The target is the regulatory protein RecX from the Bacteroidota/Chlorobiota group.

Target sequence: MRPNEFKFNDKNPLSDLIPDEIYEKLYSRGFINEKSVRDYIIRKKFEALKAQNIPASKAIELIREDYPYLQFDTIRKIIYQTKK

Starting binder: PSPEEILAEQLADSFEEFEDEVDEDELEELAEMVKNDKKSQKTILGKMIYKLLMRMLKKKKKKKKKNN

Computed backbone of the complex, before any changes:
């Protein structure tokens, strides 16, 4: 049981932004870059942890519990290195 | 830029990559769905998706007229 999960919909990970039907149609056509969606979720999780006054390093470690195959530095780059 | 703005720009790249592979009738249907959805009209992502869909529709309609 995970009491401290950020509530992103697994069926539609962008449910806060667009409805399920639109997401599903975009996904089926290849318009949804799964890496970009994952990075969005990571950035939102980091924002929520920072709002709880959790230090950045600890916040990244907590995010890694959901993404154990991503290196710490990969997640740090996702959070701090945005496309110019 | 906010996480939503970054996502919208990254998805715009995906739209450009796959725009020629999508049927005009399906694009019209999807654009109408996005246009009429209140959540999508209020978010940066929804607005960007609509703009991208309309751009693709205009490109396909120009190509269709020239190929006739």
């Amino acid at each position: 049981m995970r009491p401290n999960e950020f509530k992103f919909n697994d069926k539609n990970p962008l449910s806060d932004l667009i409805p399920d039907e639109i997401y599903e149609k975009l996904y089926s056509r290849g318009f949804i870059n799964e890496k970009s969606v994952r990075d969005y979720i990571i950035r939102k999780k980091f924002e929520a942890l920072k709002a709880q006054n959790i230090p950045a390093s600890k916040a990244i470690e907590l995010i890694r519990e959901d993404y154990p195959y991503l290196q710490f530095d990969t997640i740090r780059k996702i959070i701090y290195q945005t496309k110019k | 830029p906010s996480p939503e703005e970054i996502l919208a720009e990254q998805l715009a790249d995906s739209f450009e990559e796959f725009e020629d592979e999508v049927d005009e009738d399906e694009l019209e249907e999807l654009a109408e769905m996005v246009k009429n959805d209140k959540k999508s009209q209020k978010t940066i992502l929804g607005k960007m998706i609509y703009k991208l869909l309309m751009r693709m529709l205009k490109k396909k309609k120009k190509k269709k007229k020239k190929n006739n």

Every structure and binding verdict here comes from computation, not experiment.

Problem: If the binder edits L11K/S14T/F15W were made, would predicted binding suffer?

Solution: Yes, greatly. The original helix 1 residues cover the target's L26, F31, I32 and N33, but this mutant cannot be placed reliably. Charge or extra bulk may disrupt that largely hydrophobic patch.

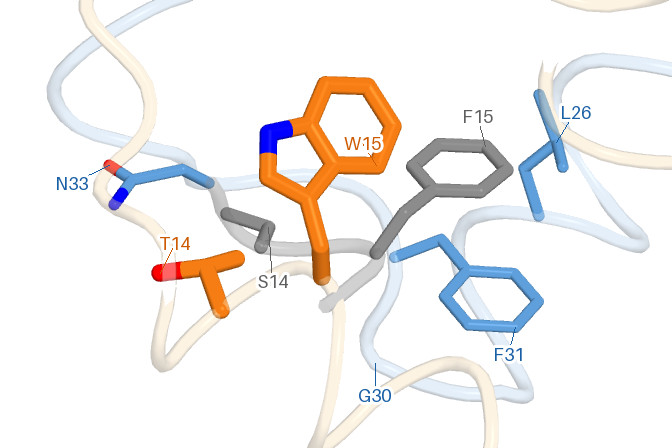
F15W and S14T, overlaid on the earlier pose near target L26, G30, F31 and N33, with old side chains gray, new ones orange and target residues blue. Throughout, dashed lines are the polar contacts of just the one model drawn; a bond that most other predictions lack is treated as absent in the text.

Problem: Does F15D/F18H/V34N compromise predicted binding?

Solution: Yes. H18 adds a hydrogen bond to the target's G30 backbone, but D15 abandons target L26 and F31, and N34 only grazes target I22. Polar replacements probably suit these greasy surfaces poorly.

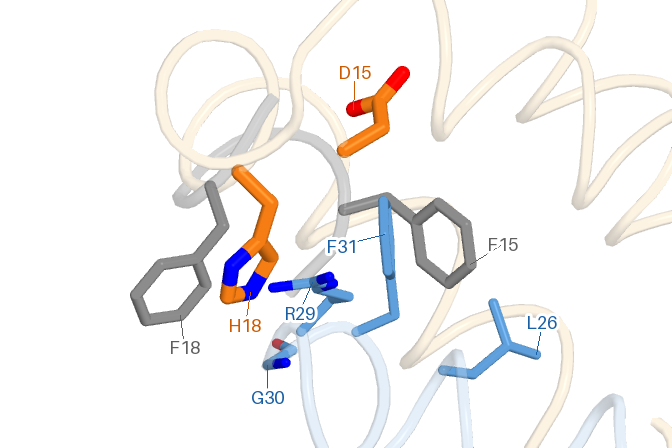
F18H and F15D near target L26, G30 and F31.

Problem: Might Q10E/S14Q/F18Y/L30I be expected to bind more poorly?

Solution: No, binding should be similar. E10 keeps the hydrogen bond to target S36, and Y18 preserves the ring's contacts. Q14 gains hydrogen bonds to target G30 and N33, while I30 loses target L26. The starting design remains the running best.

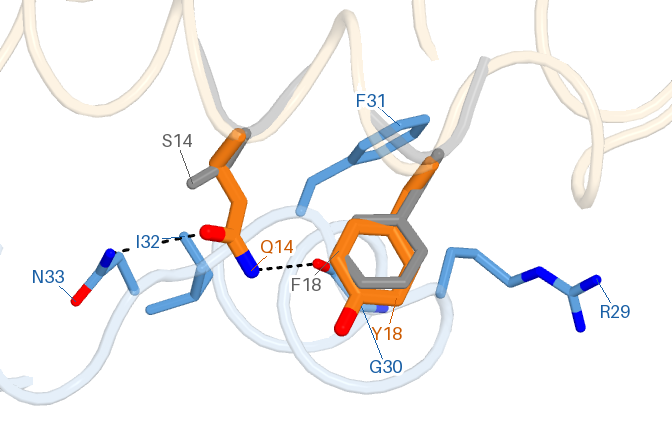
S14Q and F18Y near target G30, F31 and N33.

Problem: Which word fits the predicted binding of E4L/Q10G/S14T/V34I, stronger or weaker?

Solution: Weaker. Glycine loses the hydrogen bond to target S36 and may loosen helix 1. L4 trades target L17 for Y40, and T14's new hydrogen bond to target N33 apparently cannot compensate.

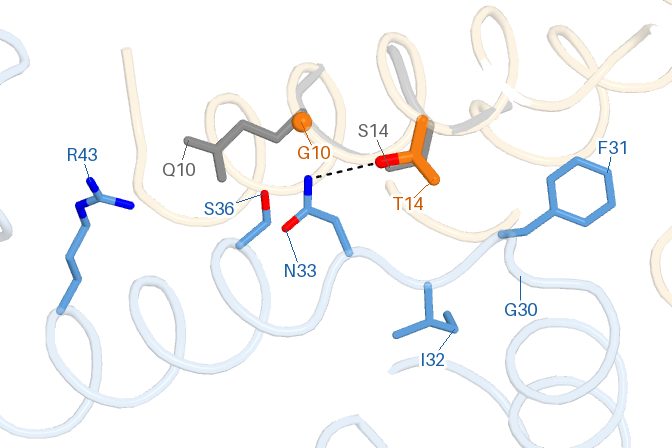
S14T and Q10G near target F31, N33 and S36.

Problem: Does S14H/F15M damage modelled binding?

Solution: It doesn't; binding improves, and this mutant becomes the running best. Serine touched only target F31, whereas histidine also reaches I32 and N33 and hydrogen-bonds to the G30 backbone. M15 keeps target F31 but loses L26, and binder L27 now meets F31. Since Q14 made similar contacts without a net gain, histidine's reach may be only part of the explanation.

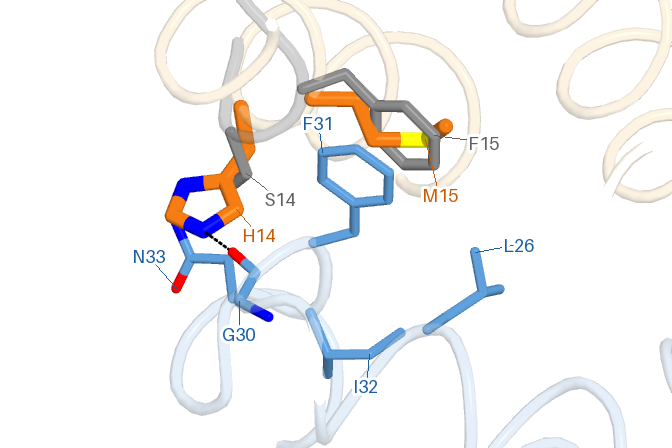
S14H and F15M near target L26, G30, F31, I32 and N33.

Problem: If E4A/E26K/L27I/E29K were made, would predicted binding suffer?

Solution: Yes, severely. A4 still touches target L17, but helix 2 loses two salt bridges, E26 to target R29 and E29 to target K25. Lysines probably repel those positive residues. I27 also lets go of target F31.

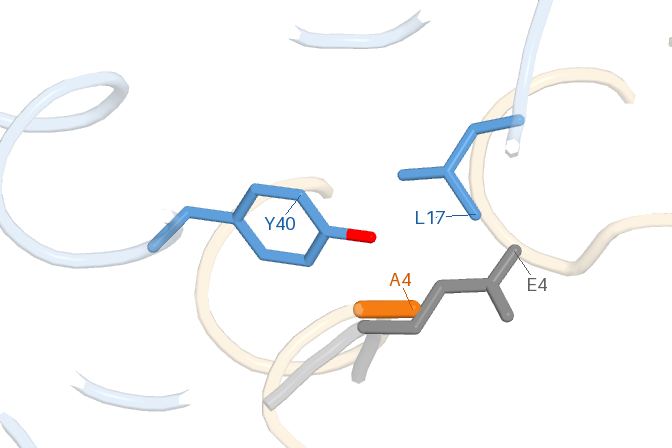
E4A near target L17 and Y40.

Problem: Is predicted binding compromised by L30I/S40A/L57I?

Solution: No, it strengthens, making this the running best. I30 keeps target K25 and L26 but drops F31, A40 skims the target much as serine did, and position 57 stays off the interface. The contacts do not explain the gain.

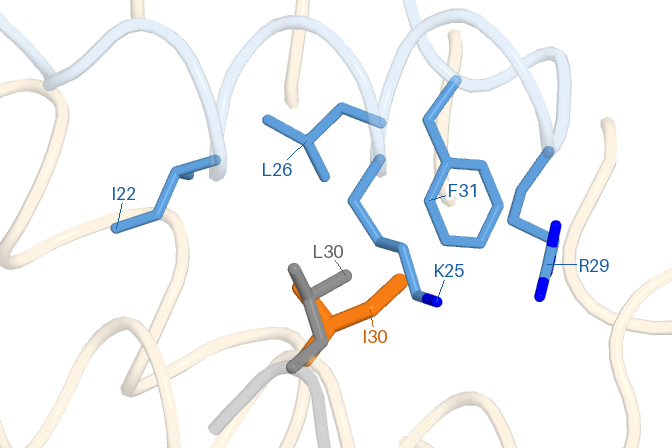
L30I near target K25, L26 and F31.

Problem: Might H14G/I30T/V34I be expected to bind more poorly?

Solution: Yes, much more poorly. Glycine gives up all of H14's contacts with target residues G30 to N33, and the smaller, polar T30 hardly reaches target K25 and L26. I34 retains target I22, so the first two edits are likelier causes.

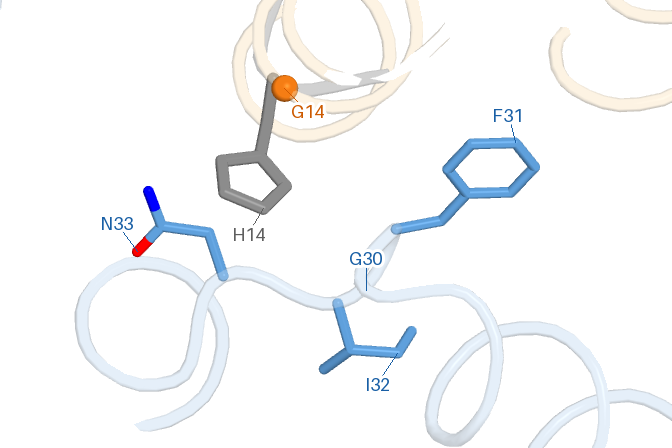
H14G near target G30, F31, I32 and N33.

Problem: Should E17K/F18K/D37S/K38P bind more strongly or more weakly?

Solution: More strongly, and it becomes the running best. D37S removes a negative charge beside target E21, plausibly easing repulsion. Binder K39 gains target D16 and P19, perhaps because neighbouring P38 stiffens the start of helix 3. K18 still meets target F31, while K17 makes no lasting contact. No edit can be credited alone.

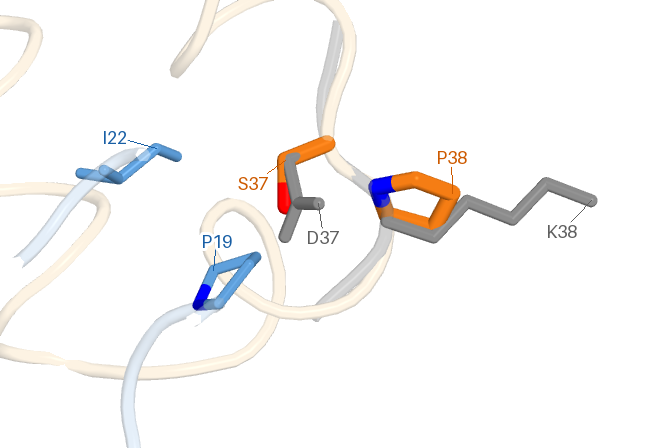
D37S and K38P near target P19 and I22.

Problem: Does D25E/M56I harm binding in the model?

Solution: It doesn't; binding is about unchanged, and the running best stays. Both edits conserve side-chain character, and neither position engages the target steadily, before or after.

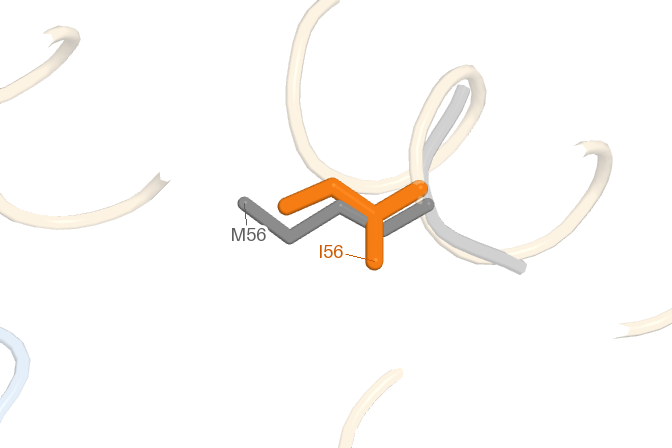
M56I, with no target residue close enough to show.

Problem: If D13E/E19A/M56I were made, would predicted binding suffer?

Solution: No, it would hold steady, so the edits are not kept. Positions 13 and 56 are off the interface, and position 19 merely brushes target F31 as either glutamate or alanine.

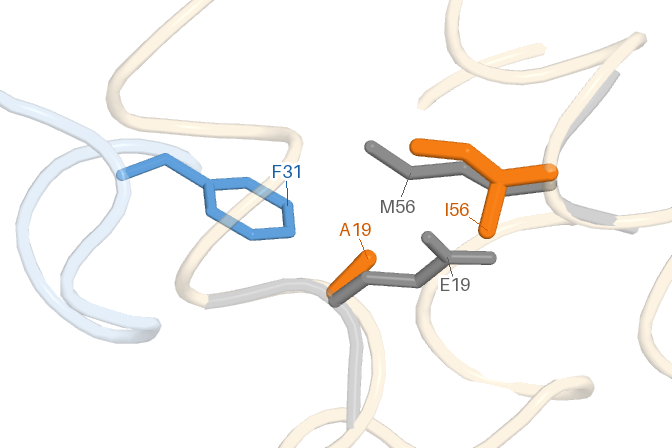
E19A and M56I, with target F31.

Problem: Would you expect Q10H/V34M/A40K to compromise binding?

Solution: Yes, weaker binding is predicted. M34 keeps target I22, but H10 loses the hydrogen bond to target S36. K40 finds no partner, and binder K39 loses its hydrogen bond to the target's S15 backbone, along with contacts to D16 and L17. A long side chain at 40 may unsettle its neighbour.

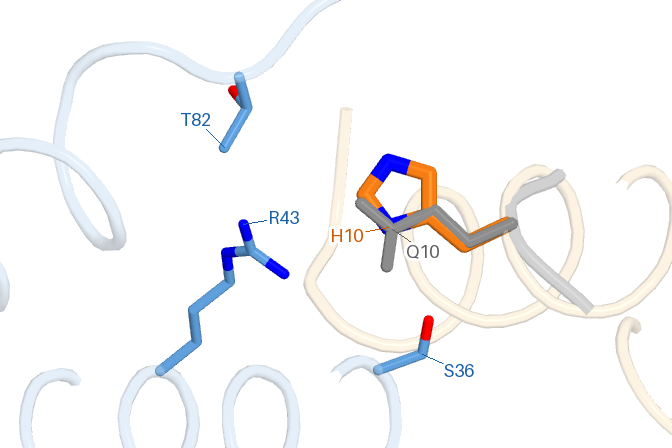
Q10H near target S36, R43 and T82.

Problem: Might E19A/K61R be expected to bind more poorly?

Solution: No, binding should be similar, leaving the running best in place. A19 again just grazes target F31, and the swap at 61 in helix 4 keeps a positive charge off the interface.

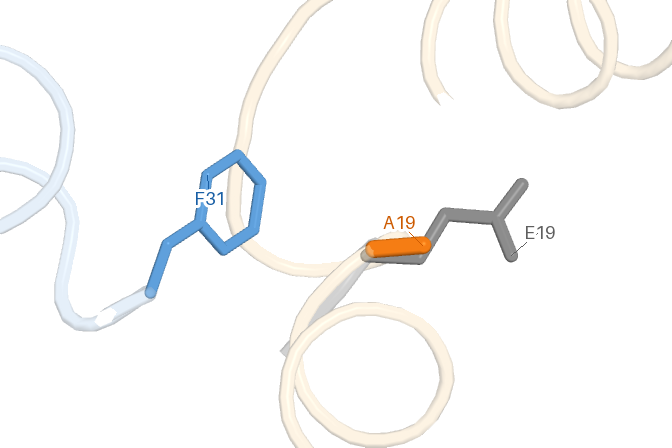
E19A near target F31.

Problem: Is predicted binding stronger or weaker with K18M/A40V?

Solution: Weaker. M18 touches target F31 as lysine did. V40 rests against target P19, but binder K39 loses target D16. Branched valine may crowd a spot that alanine fits, though losing the charge at 18 could also matter.

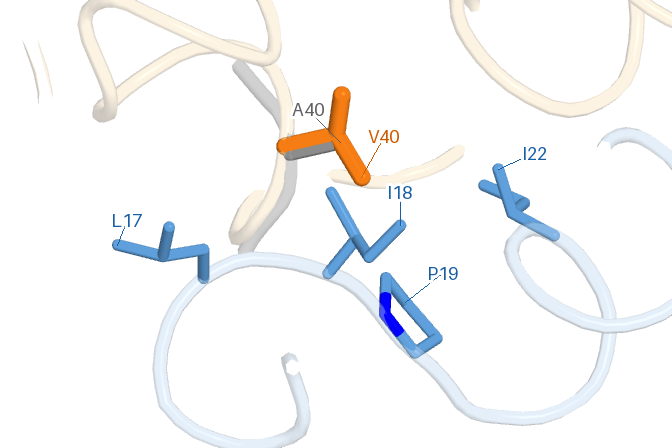
A40V near target L17, I18, P19 and I22.

Problem: Does L27I/E29L/L45E damage predicted binding?

Solution: It does, heavily. I27 again loses target F31, and L29 cannot form the salt bridge to target K25. E45, in helix 4, sets a charge against the target's hydrophobic L17, which is probably costly. A new salt bridge from binder E4 to target K44 does not rescue the mutant.

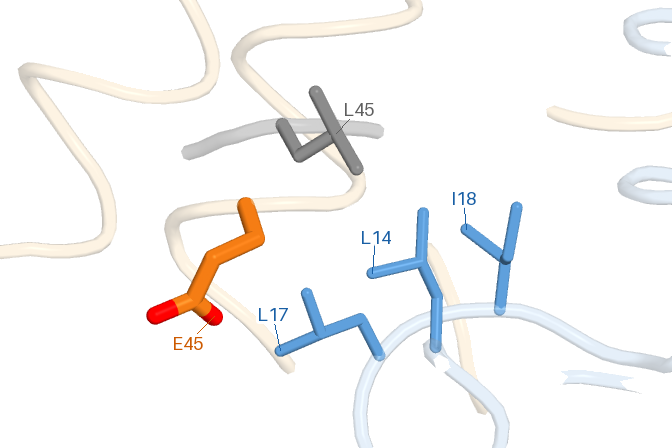
L45E near target L14, L17 and I18.

Problem: If L7M/L11K/L45F were made, would modelled binding suffer?

Solution: Yes, greatly. M7 and F45 both touch more target residues than the leucines did, but K11 exchanges packing against target I32 and N33 for a hydrogen bond to the F31 backbone. Both L11K mutants fare badly, suggesting that this site needs a hydrophobe, although crowding by F45 is also possible.

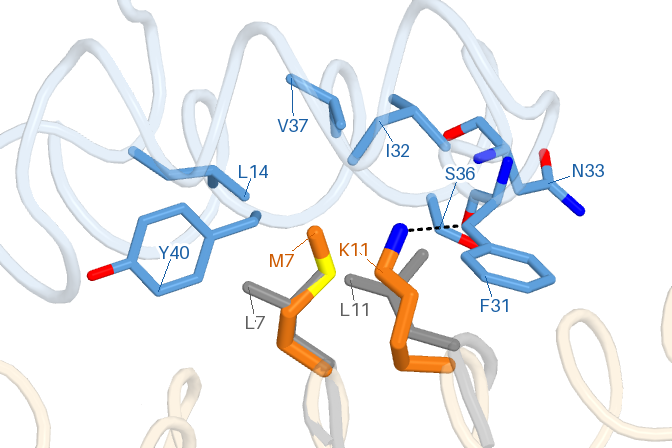
L7M and L11K near target L14, F31, I32, N33 and Y40.

Problem: Can you tell whether E4D/K18H/E26D compromises predicted binding?

Solution: Binding is intact, though no better, so the running best stands. D26 preserves the salt bridge to target R29, suggesting that charge matters more than length there. H18 keeps target F31, and D4 swaps contact with target L17 for a salt bridge to K44.

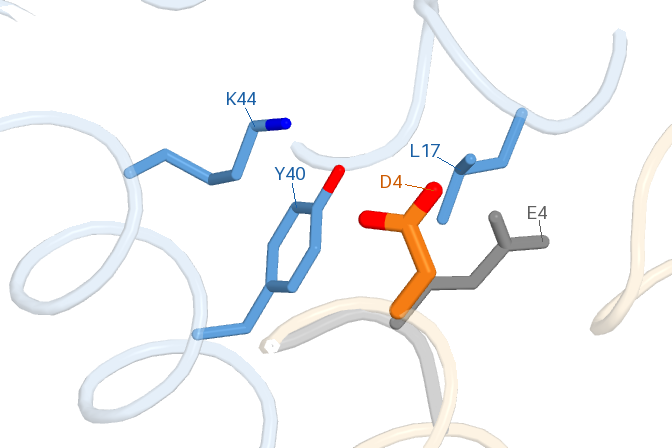
E4D near target L17, Y40 and K44.

Problem: Might E4M/K18Y/L27V/S37W be expected to bind more poorly?

Solution: Yes, poorer binding is expected. M4 retains target L17, but V27 loses target F31 and Y18 scarcely reaches it. The large W37 covers target L17, I18, P19 and I22, yet seems to displace binder K39, which loses target S15, D16 and L17.

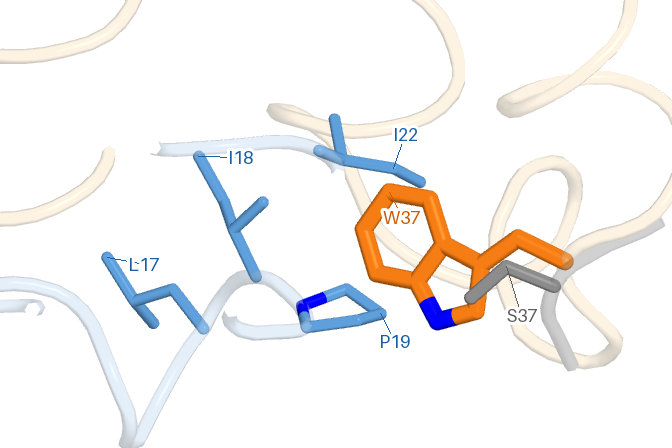
S37W near target L17, I18, P19 and I22.

The best design overall carries S14H/F15M, L30I/S40A/L57I and E17K/F18K/D37S/K38P. It is predicted to bind far better than the start, with a confidently modelled interface.

Final binder: PSPEEILAEQLADHMEKKEDEVDEDELEEIAEMVKNSPKAQKTILGKMIYKLLMRMIKKKKKKKKKNN

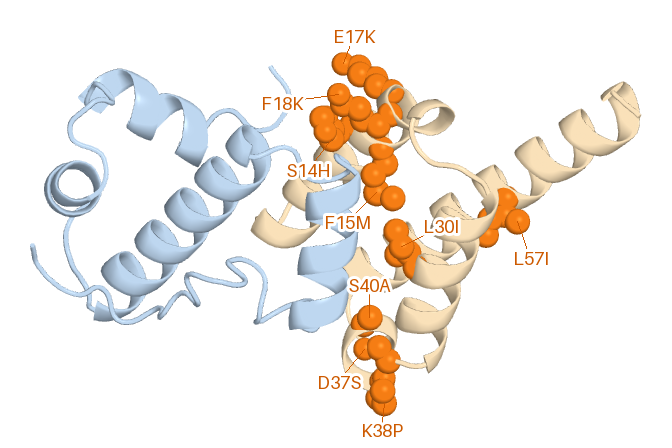
The whole final complex, with the target pale blue, the binder pale orange and side chains changed from the start as orange spheres.

The predictions favor hydrophobic cover over the target's L17, I22, L26, F31 and I32, supplied by binder L11, M15, L27, I30, V34 and L45, while P3, I6 and L7 meet the target helix bearing Y40 and R43. They favor histidine at binder position 14, reaching the target's G30 backbone, and glutamine or glutamate at 10 to hydrogen-bond with target S36. Acidic residues at binder 26 and 29 complement target R29 and K25. Small residues at 37 and 40 seem to leave binder K39 free to hold the target loop from S15 to P19. Binder positions 13, 19, 25, 56 and 61 appear tolerant.

Because the edits came in groups, the cautions are inferences: avoid charge at 11, 15 or 45, glycine at 10 or 14, isoleucine or valine at 27, loss of the acids on helix 2, and bulk around K39. Extra contacts alone do not ensure better predicted binding.